# Nanobody variants against chicken RMI2

The target is RecQ-mediated genome instability protein 2 (RMI2) from Gallus gallus.

Target sequence: MAGEAASPPLKVLAAQLRAAGRGAGGTWRLSRTETGRAPLCLRAVWMQGTVLQVERGGGGSARLRDGSGHFTVLGVEDVPRGRPCLSAGKYVMVMGMVRACSPEPVLRAIKMTDLSENPVHEEMWGLEVEELHRVIP

Starting nanobody, numbered sequentially rather than by an antibody scheme: DVQLVESGGGLVQAGGSLRLSCAASGFTFSEFAMYWGRQAPGKGREWVSGIIAVTGRAAYASSVKGRFTISRDNAKNTLYLQMNNLKPEDTALYYCARYEEYNPLIFYWGQGTQVTVSS

The predicted pose of the binder on its target:
Amino acid sequence: MAGEAASPPLKVLAAQLRAAGRGAGGTWRLSRTETGRAPLCLRAVWMQGTVLQVERGGGGSARLRDGSGHFTVLGVEDVPRGRPCLSAGKYVMVMGMVRACSPEPVLRAIKMTDLSENPVHEEMWGLEVEELHRVIP
Amino acid sequence: DVQLVESGGGLVQAGGSLRLSCAASGFTFSEFAMYWGRQAPGKGREWVSGIIAVTGRAAYASSVKGRFTISRDNAKNTLYLQMNNLKPEDTALYYCARYEEYNPLIFYWGQGTQVTVSS
Repeated sequence: MAGEAASPPLKVLAAQLRAAGRGAGGTWRLSRTETGRAPLCLRAVWMQGTVLQVERGGGGSARLRDGSGHFTVLGVEDVPRGRPCLSAGKYVMVMGMVRACSPEPVLRAIKMTDLSENPVHEEMWGLEVEELHRVIP
Repeated sequence: DVQLVESGGGLVQAGGSLRLSCAASGFTFSEFAMYWGRQAPGKGREWVSGIIAVTGRAAYASSVKGRFTISRDNAKNTLYLQMNNLKPEDTALYYCARYEEYNPLIFYWGQGTQVTVSS
């Protein structure tokens, strides 16, 4: 788990990160106004998306799209299983640390996984994110 | 230990119906999305349907949409697949599955239940 004393990584969509607010201490937070519950802290996140463009060298980066928007992932050449993910059209899952939220979210990759072989992941992702935000205390 | 035990398979004529069940134990069933997959002879595994834990919203492969319905009963730790208007192409070993929480390449699945659709 990322952040042994902190919350587990959160599943999020690009649009949610782009809209995140700054909390006390300079962390990003995702509000849960529909349930009146405390905001979720955005440090380590899980995201999924389709790779649009890859920049090689210097640890590499990739620009991705989920159904809600675009985000950029840094360090993609240096993480386990990152290299198989690095071509346009691949559908991937990324665990990473949030580095910036606007104008476009940026993550530093910790883990990447190629999910292209099973299309159900993309079909379910938005539902999984919504469910997590509704049920997490 | 995660355990998933499928049942309800059998031999059925084309156009018929079957209901599959998957009894789950060894984890908090109500916290996890659950899936049905199938494997036809000589083919790779194919996802059929998935359902999220609490709201029960579901997704389906195009080949089964409109004919199959996934559902769950969290009080009974049981996943279901209602299969209607069955076709010979639906002949396969059907298994239920759950992902490892933070590694979606790792699945927990059962031994499966055989569905055979005759013409």

Every structure and every judgment of binding here comes from prediction, not measurement.

## CDR3 and the edge of CDR2

Round 1 tests F107W in CDR3, where F107 has no stable contact with the target. The edit is predicted to be beneficial and enters the working design. W107 rests against target V120 and H121, while hydrogen bonds appear from binder Y99 to target E128 and from binder N103 to target K111. The larger ring probably reaches a helical surface that phenylalanine misses.

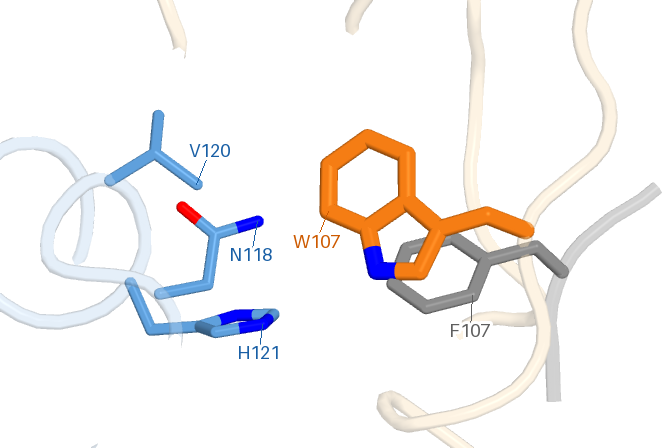
F107W beside target N118, V120 and H121, with the old side chain gray, the new one orange and target residues blue. The close-ups each come from a single predicted structure, whose polar contacts are dashed; the text follows the consensus of the predictions, so the two can differ.

Round 2 makes N103D, replacing the CDR3 residue that hydrogen-bonds to target K111. The prediction is neutral, so N103 stays. D103 only grazes target R81 and forms no salt bridge with target K111, which suggests that the added charge finds no useful partner.

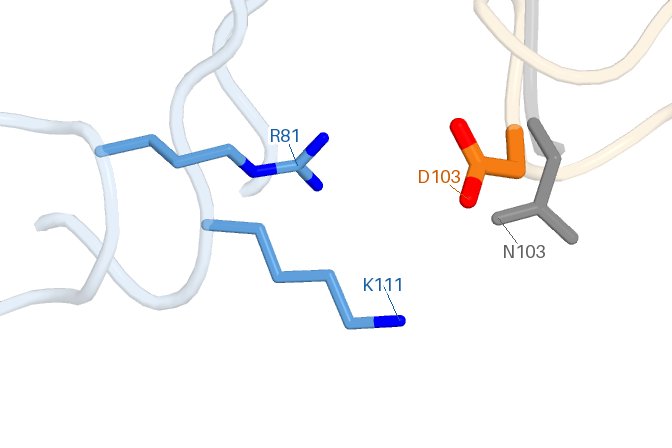
N103D with target R81 and K111.

Round 3 combines I52M+P104F+L105H. In CDR2, I52 lies against target M124, L127, E128 and E131; in CDR3, P104 touches target L115 and L105 touches target T113. The set is predicted to be slightly beneficial, and all three edits are carried forward. M52 and H105 keep their predecessors' partners, whereas F104 has no lasting contact. Binder T55 and R57 gain packing against the target helix, but binder Y35, Y99 and N103 lose hydrogen bonds. These mixed changes do not explain the gain or single out an edit.

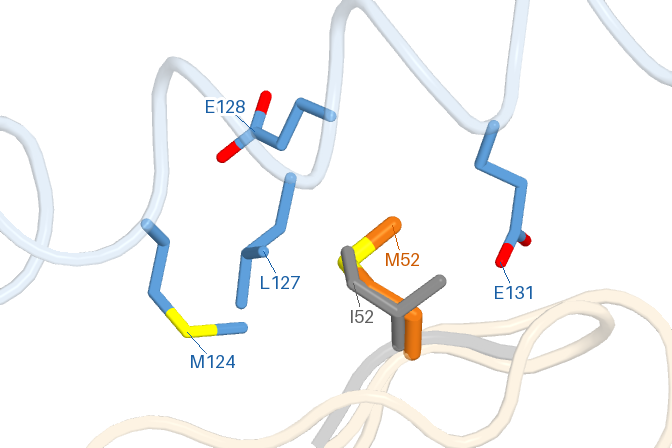
I52M among target M124, L127, E128 and E131.

Round 4 tries Y102Q, removing a CDR3 ring that leans on target W46. This is predicted to be neutral, and the working design keeps Y102. Glutamine makes no persistent contact, so the aromatic pairing seems to contribute little.

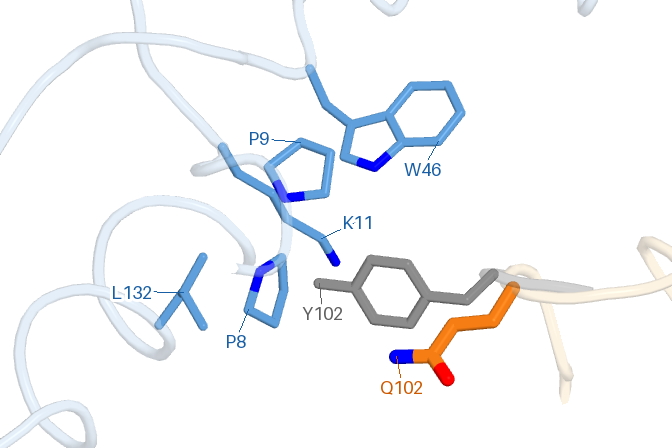
Y102Q near target P8, P9, K11, W46 and L132.

## The loops along the target helix

Round 5 applies M52A+V54A+E101L. M52 covers target M124, L127, E128 and E131. V54, also in CDR2, touches target E131 and V135 and has a backbone hydrogen bond to the former. In CDR3, E101 forms a salt bridge with target K11 while sitting near the like charge of target E128. The combination is predicted to be strongly deleterious and is dropped. A52 reaches only target L127, A54 retains only its backbone bond, and L101 meets target L132 and V135 in a shifted pose. Lost packing and the lost salt bridge are both plausible causes.

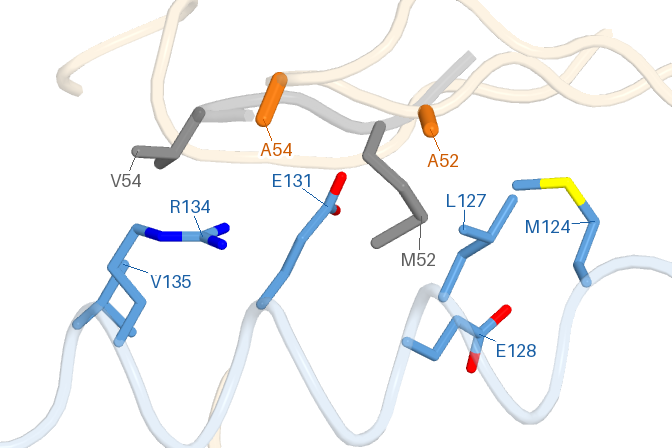
M52A and V54A along target M124, L127, E128, E131, R134 and V135.

Round 6 tests T55N+R57H in CDR2. T55 contacts target E131, with hydrogen bonds from both backbone and side chain, and R57 lies across target L127 and E130, salt-bridging the latter. Predicted to be deleterious, the pair is set aside. N55 keeps just the backbone bond, and H57 still touches target L127 but trades the salt bridge for a hydrogen bond. A mostly uncharged histidine may suit this acidic stretch less well, though the loss at position 55 could matter too.

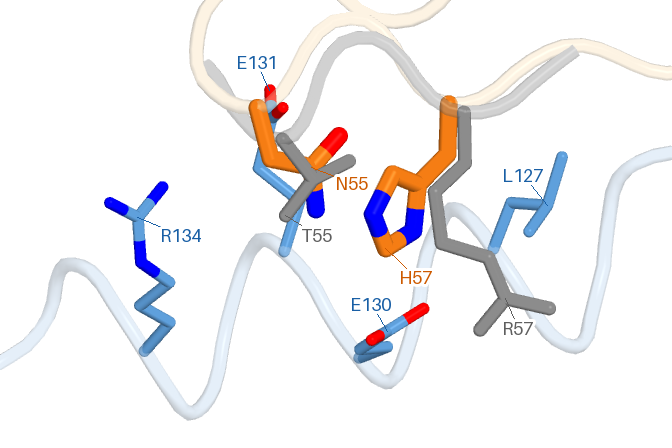
T55N and R57H facing target L127, E130, E131 and R134.

Round 7 makes Y99H in CDR3, where the tyrosine sits against target H121. The edit comes out neutral in prediction and is not kept. H99 only brushes target H121 and E128, and binder E101 loses its salt bridge. New contacts from binder F104 to target L115 and from binder H105 to target R81 may compensate.

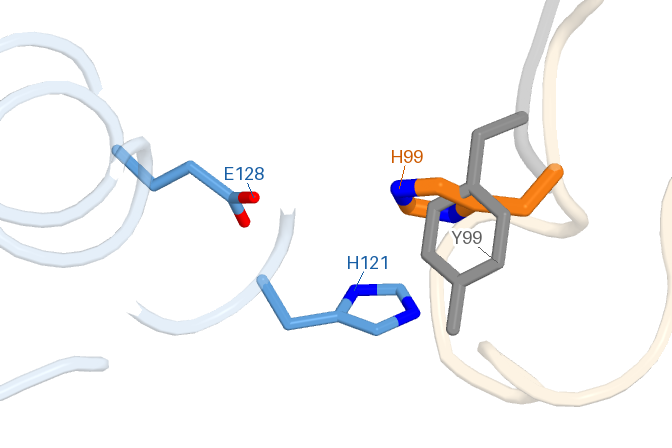
Y99H beside target H121 and E128.

Round 8 pairs Y35L+T55R. Y35, in CDR1, touches target V120 and M124, while T55 engages target E131. A slightly beneficial effect is predicted, and both edits join the working design. L35 touches only target V120. R55 preserves the backbone bond, adds a salt bridge to target E130 and lies against target R134 despite their like charges. Binder Y99 gains hydrogen bonds to target H121 and E128 and contact with target M124. The gain could come from the new charge pair, or from the smaller L35 leaving room for Y99.

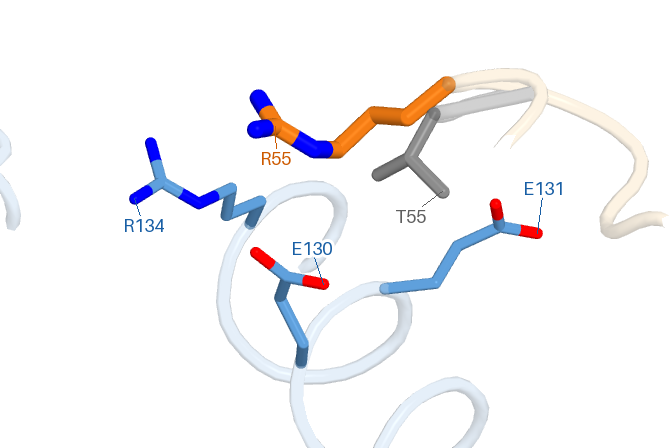
T55R with target E130, E131 and R134.

## CDR3, CDR1 and the nonpolar patches

Round 9 restores the starting proline with F104P. In the current working design, F104 has settled against target M93, T113, L115 and H121. The reversal is predicted to be neutral, and F104 remains. Proline keeps all of these partners except H121, so a compact nonpolar residue appears sufficient here.

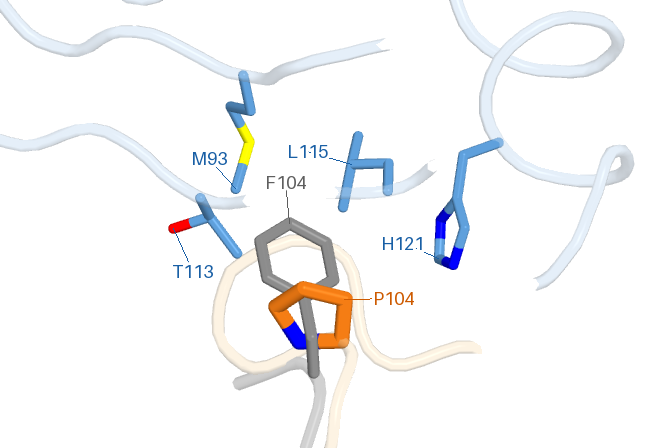
F104P against target M93, T113, L115 and H121.

Round 10 brings back two starting residues with L35Y+H105L. L35 touches target V120, and H105 now has no regular partner. Together the edits are predicted to be deleterious, and neither is adopted. Y35 regains target M124 and L105 meets target T113 and L115, but binder Y99 loses its hydrogen bond to target H121 and its packing against target M124 and E128. This roughly mirrors round 8 and suggests that the two tyrosines compete for space, although neither round isolates position 35.

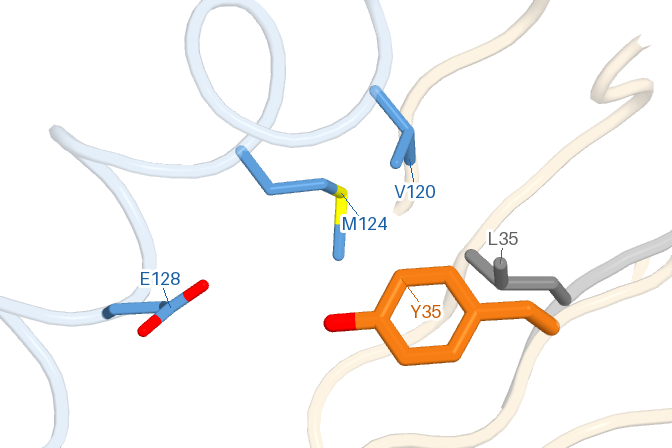
L35Y near target V120, M124 and E128.

## CDR2 and the rim of the interface

Round 11 tests R57K+N103D. R57 touches target L127 and pairs with target E130, while N103 no longer holds any contact. The predicted effect is neutral, leaving the working design unchanged. K57 reproduces both the packing and the salt bridge, and D103 stays unengaged. Either long, positive side chain seems to serve at position 57.

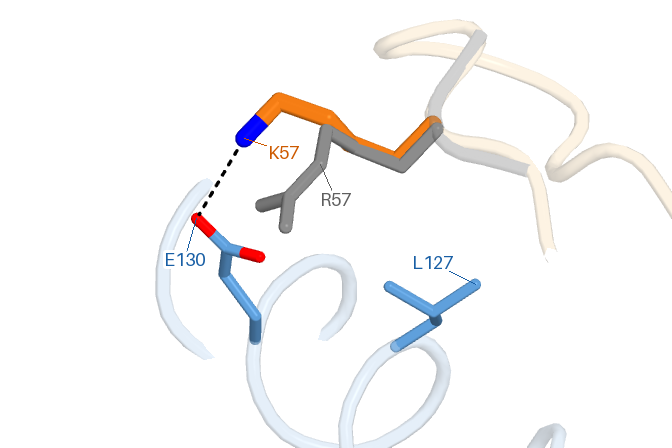
R57K with target L127 and E130.

Round 12 introduces M52F+V54H. M52 spans target M124, L127, E128 and E131, and V54 meets target E131 and V135. The pair is predicted to be strongly deleterious and is discarded. F52 loses target E131, and H54 keeps its packing but not its backbone hydrogen bond. Binder R55 also loses its backbone bond and salt bridge. One or both rigid rings may keep the loop from sitting closely on the helix.

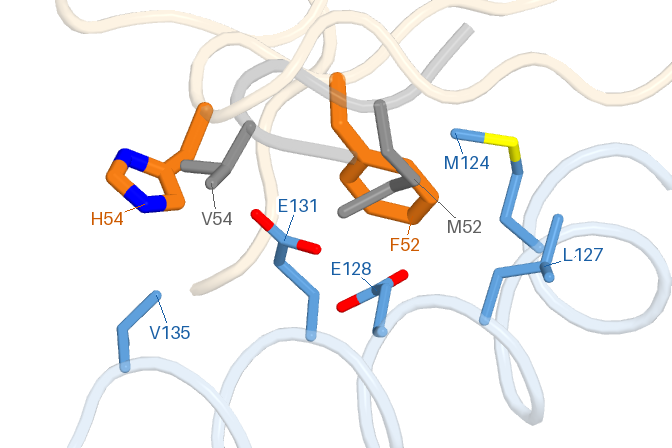
M52F and V54H against target M124, L127, E128, E131 and V135.

Round 13 moves the arginine by one position with V54R+R55G. Both old residues have backbone bonds to target E131; V54 also touches target V135, and R55 engages target E130 and R134. The prediction is slightly deleterious, so the working design stands. R54 retains the valine's contacts and adds a salt bridge to target E131, while G55 has no stable contact. The new charge pair may partly offset what position 55 gives up.

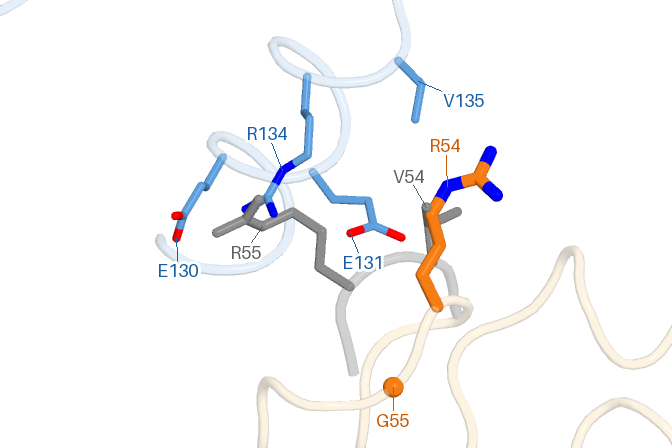
V54R and R55G beside target E130, E131, R134 and V135.

Round 14 tries W107K in CDR3, where the tryptophan by now only skims target N118. This is predicted to be neutral, and W107 is retained. Lysine finds no lasting partner. The ring has lost the packing it made in round 1, so its value probably depends on the surrounding residues.

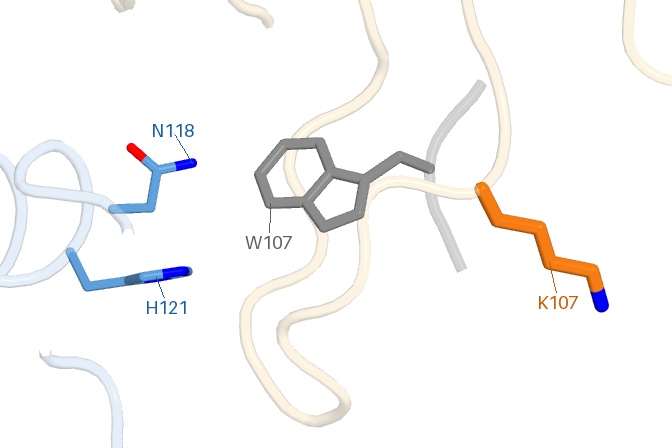
W107K near target N118 and H121.

Round 15 makes A53H+R55Y in CDR2. A53 scarcely reaches target E131, and R55 contacts target E130, E131 and R134. With a neutral prediction, the edits are not carried forward. H53 hydrogen-bonds to target E131 through backbone and side chain. Y55 gives up the salt bridge but keeps the backbone bond and lies against target E131 and R134. The gains and losses may roughly cancel.

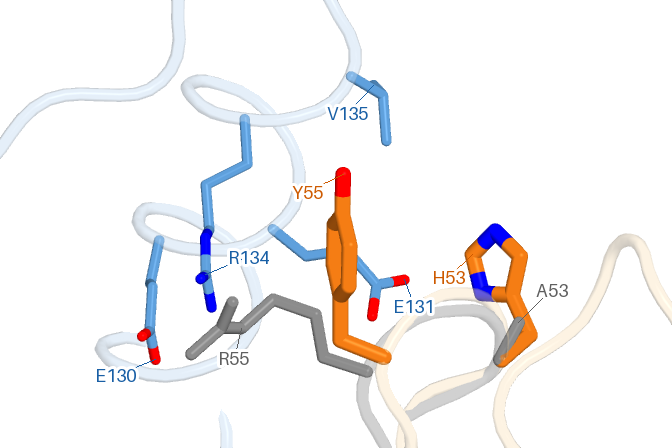
A53H and R55Y with target E130, E131, R134 and V135.

## Charge pairs and the center of the helix face

Round 16 tests V54Q+E101R. V54 sits against target E131 and V135, while E101 pairs with target K11 and touches target E128. The result is predicted to be strongly deleterious, and both edits are rejected. Q54 loses target V135, R101 places a positive charge against target K11, and binder R55 loses its salt bridge and backbone bond. Charge reversal is a likely contributor, since position 54 accepts a long polar residue at little apparent cost in round 13, but the edits are not separated.

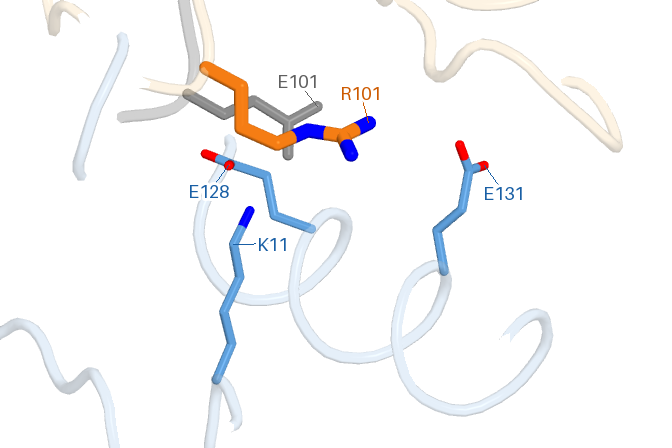
E101R among target K11, E128 and E131.

Round 17 combines M52F+E101N, replacing both the methionine that spans the target helix and the glutamate paired with target K11. The variant is predicted to be strongly deleterious and is not kept. No reliable binding pose emerges, so contacts cannot explain the result. Both positions are, however, also altered in other variants with large predicted losses.

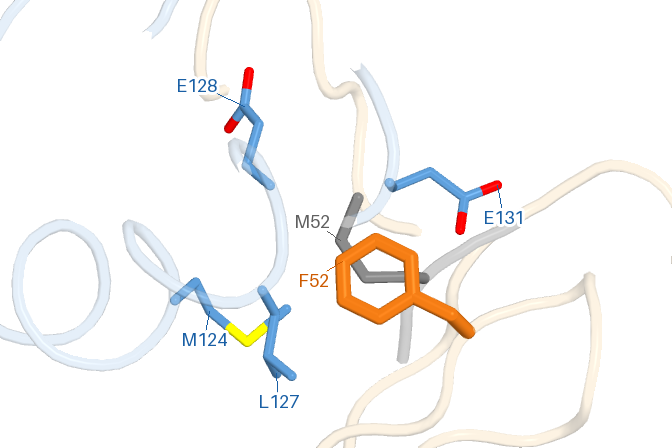
M52F with target M124, L127, E128 and E131.

Round 18 applies G50S+R57Y in CDR2. G50 lies at the edge of contact with target M124, and R57 touches target L127 and salt-bridges target E130. A strongly deleterious effect is predicted, and the working design is unchanged. S50 now presses on target M124, while Y57 contacts target L127 and E130, with a hydrogen bond replacing the salt bridge. Binder R55 also loses its bridge, and binder L35 leaves target V120. Crowding at position 50 or the loss of both charge pairs could be responsible.

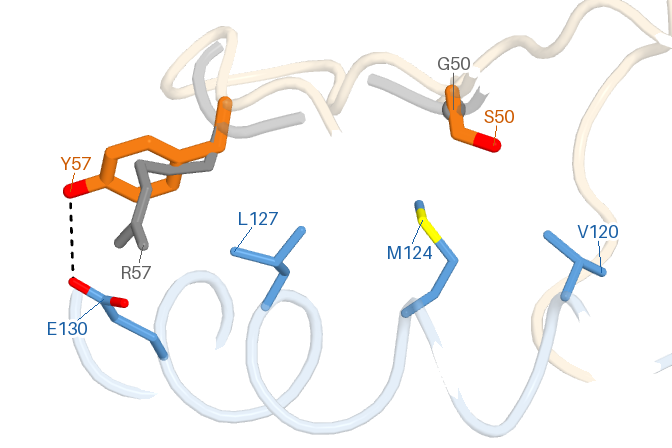
G50S and R57Y near target V120, M124, L127 and E130.

Round 19 tests M52I+V54I. M52 contacts target M124, L127, E128 and E131, and V54 contacts target E131 and V135. The pair is predicted to be deleterious and is left out. I54 keeps the valine's contacts, but I52 reaches only target L127 and E131, and binder L35, Y99 and F104 each lose some packing. Flexible methionine may fit this setting better than branched isoleucine, although I52 covers the same patch as M52 in round 3 and I54 may share responsibility.

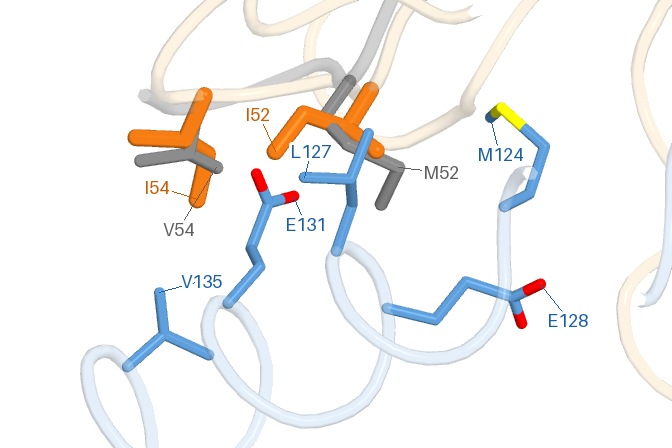
M52I and V54I along target M124, L127, E128, E131 and V135.

## The whole interface

The best design overall is the working design from round 8, carrying Y35L+I52M+T55R+P104F+L105H+F107W. Relative to the start, these edits together are predicted to be strongly beneficial, and the interface is modelled with confidence.

Final sequence: DVQLVESGGGLVQAGGSLRLSCAASGFTFSEFAMLWGRQAPGKGREWVSGIMAVRGRAAYASSVKGRFTISRDNAKNTLYLQMNNLKPEDTALYYCARYEEYNFHIWYWGQGTQVTVSS

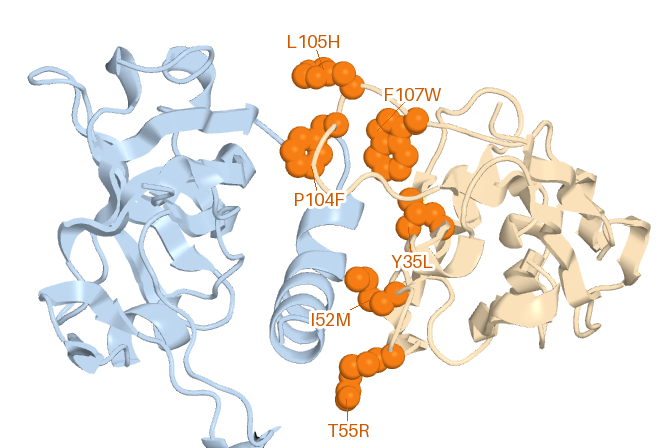
The final complex, with the target pale blue, the binder pale orange and side chains that differ from the start as orange spheres.

The predictions favor a binder that covers the target's helical surface from P119 to V135, matching its nonpolar residues with packing and its glutamates with hydrogen bonds and positive charges. CDR2 carries much of this. It favors a flexible nonpolar methionine at 52, a compact valine at 54, and a backbone at 54 and 55 placed to bond with target E131. Arginine or lysine at 57 pairs with target E130, as does arginine at 55, though the latter bridge appears dispensable.

Around that core, the favored design has glutamate at 101 facing target K11, and leucine at 35, which may leave room for binder Y99. Framework W47 covers target P119, V120 and E123, and either phenylalanine or proline at binder position 104 suits the patch around target M93 and L115. Binder positions 102 and 103 tolerate the substitutions tried, as does 107 once its ring has lost its packing.

The predictions disfavor variants that shrink position 52 or make it aromatic, remove the negative charge at 101, remove the positive charge at 57, or add a side chain at 50. Each of these cautions rests on combined edits, so the cost of any one substitution remains uncertain.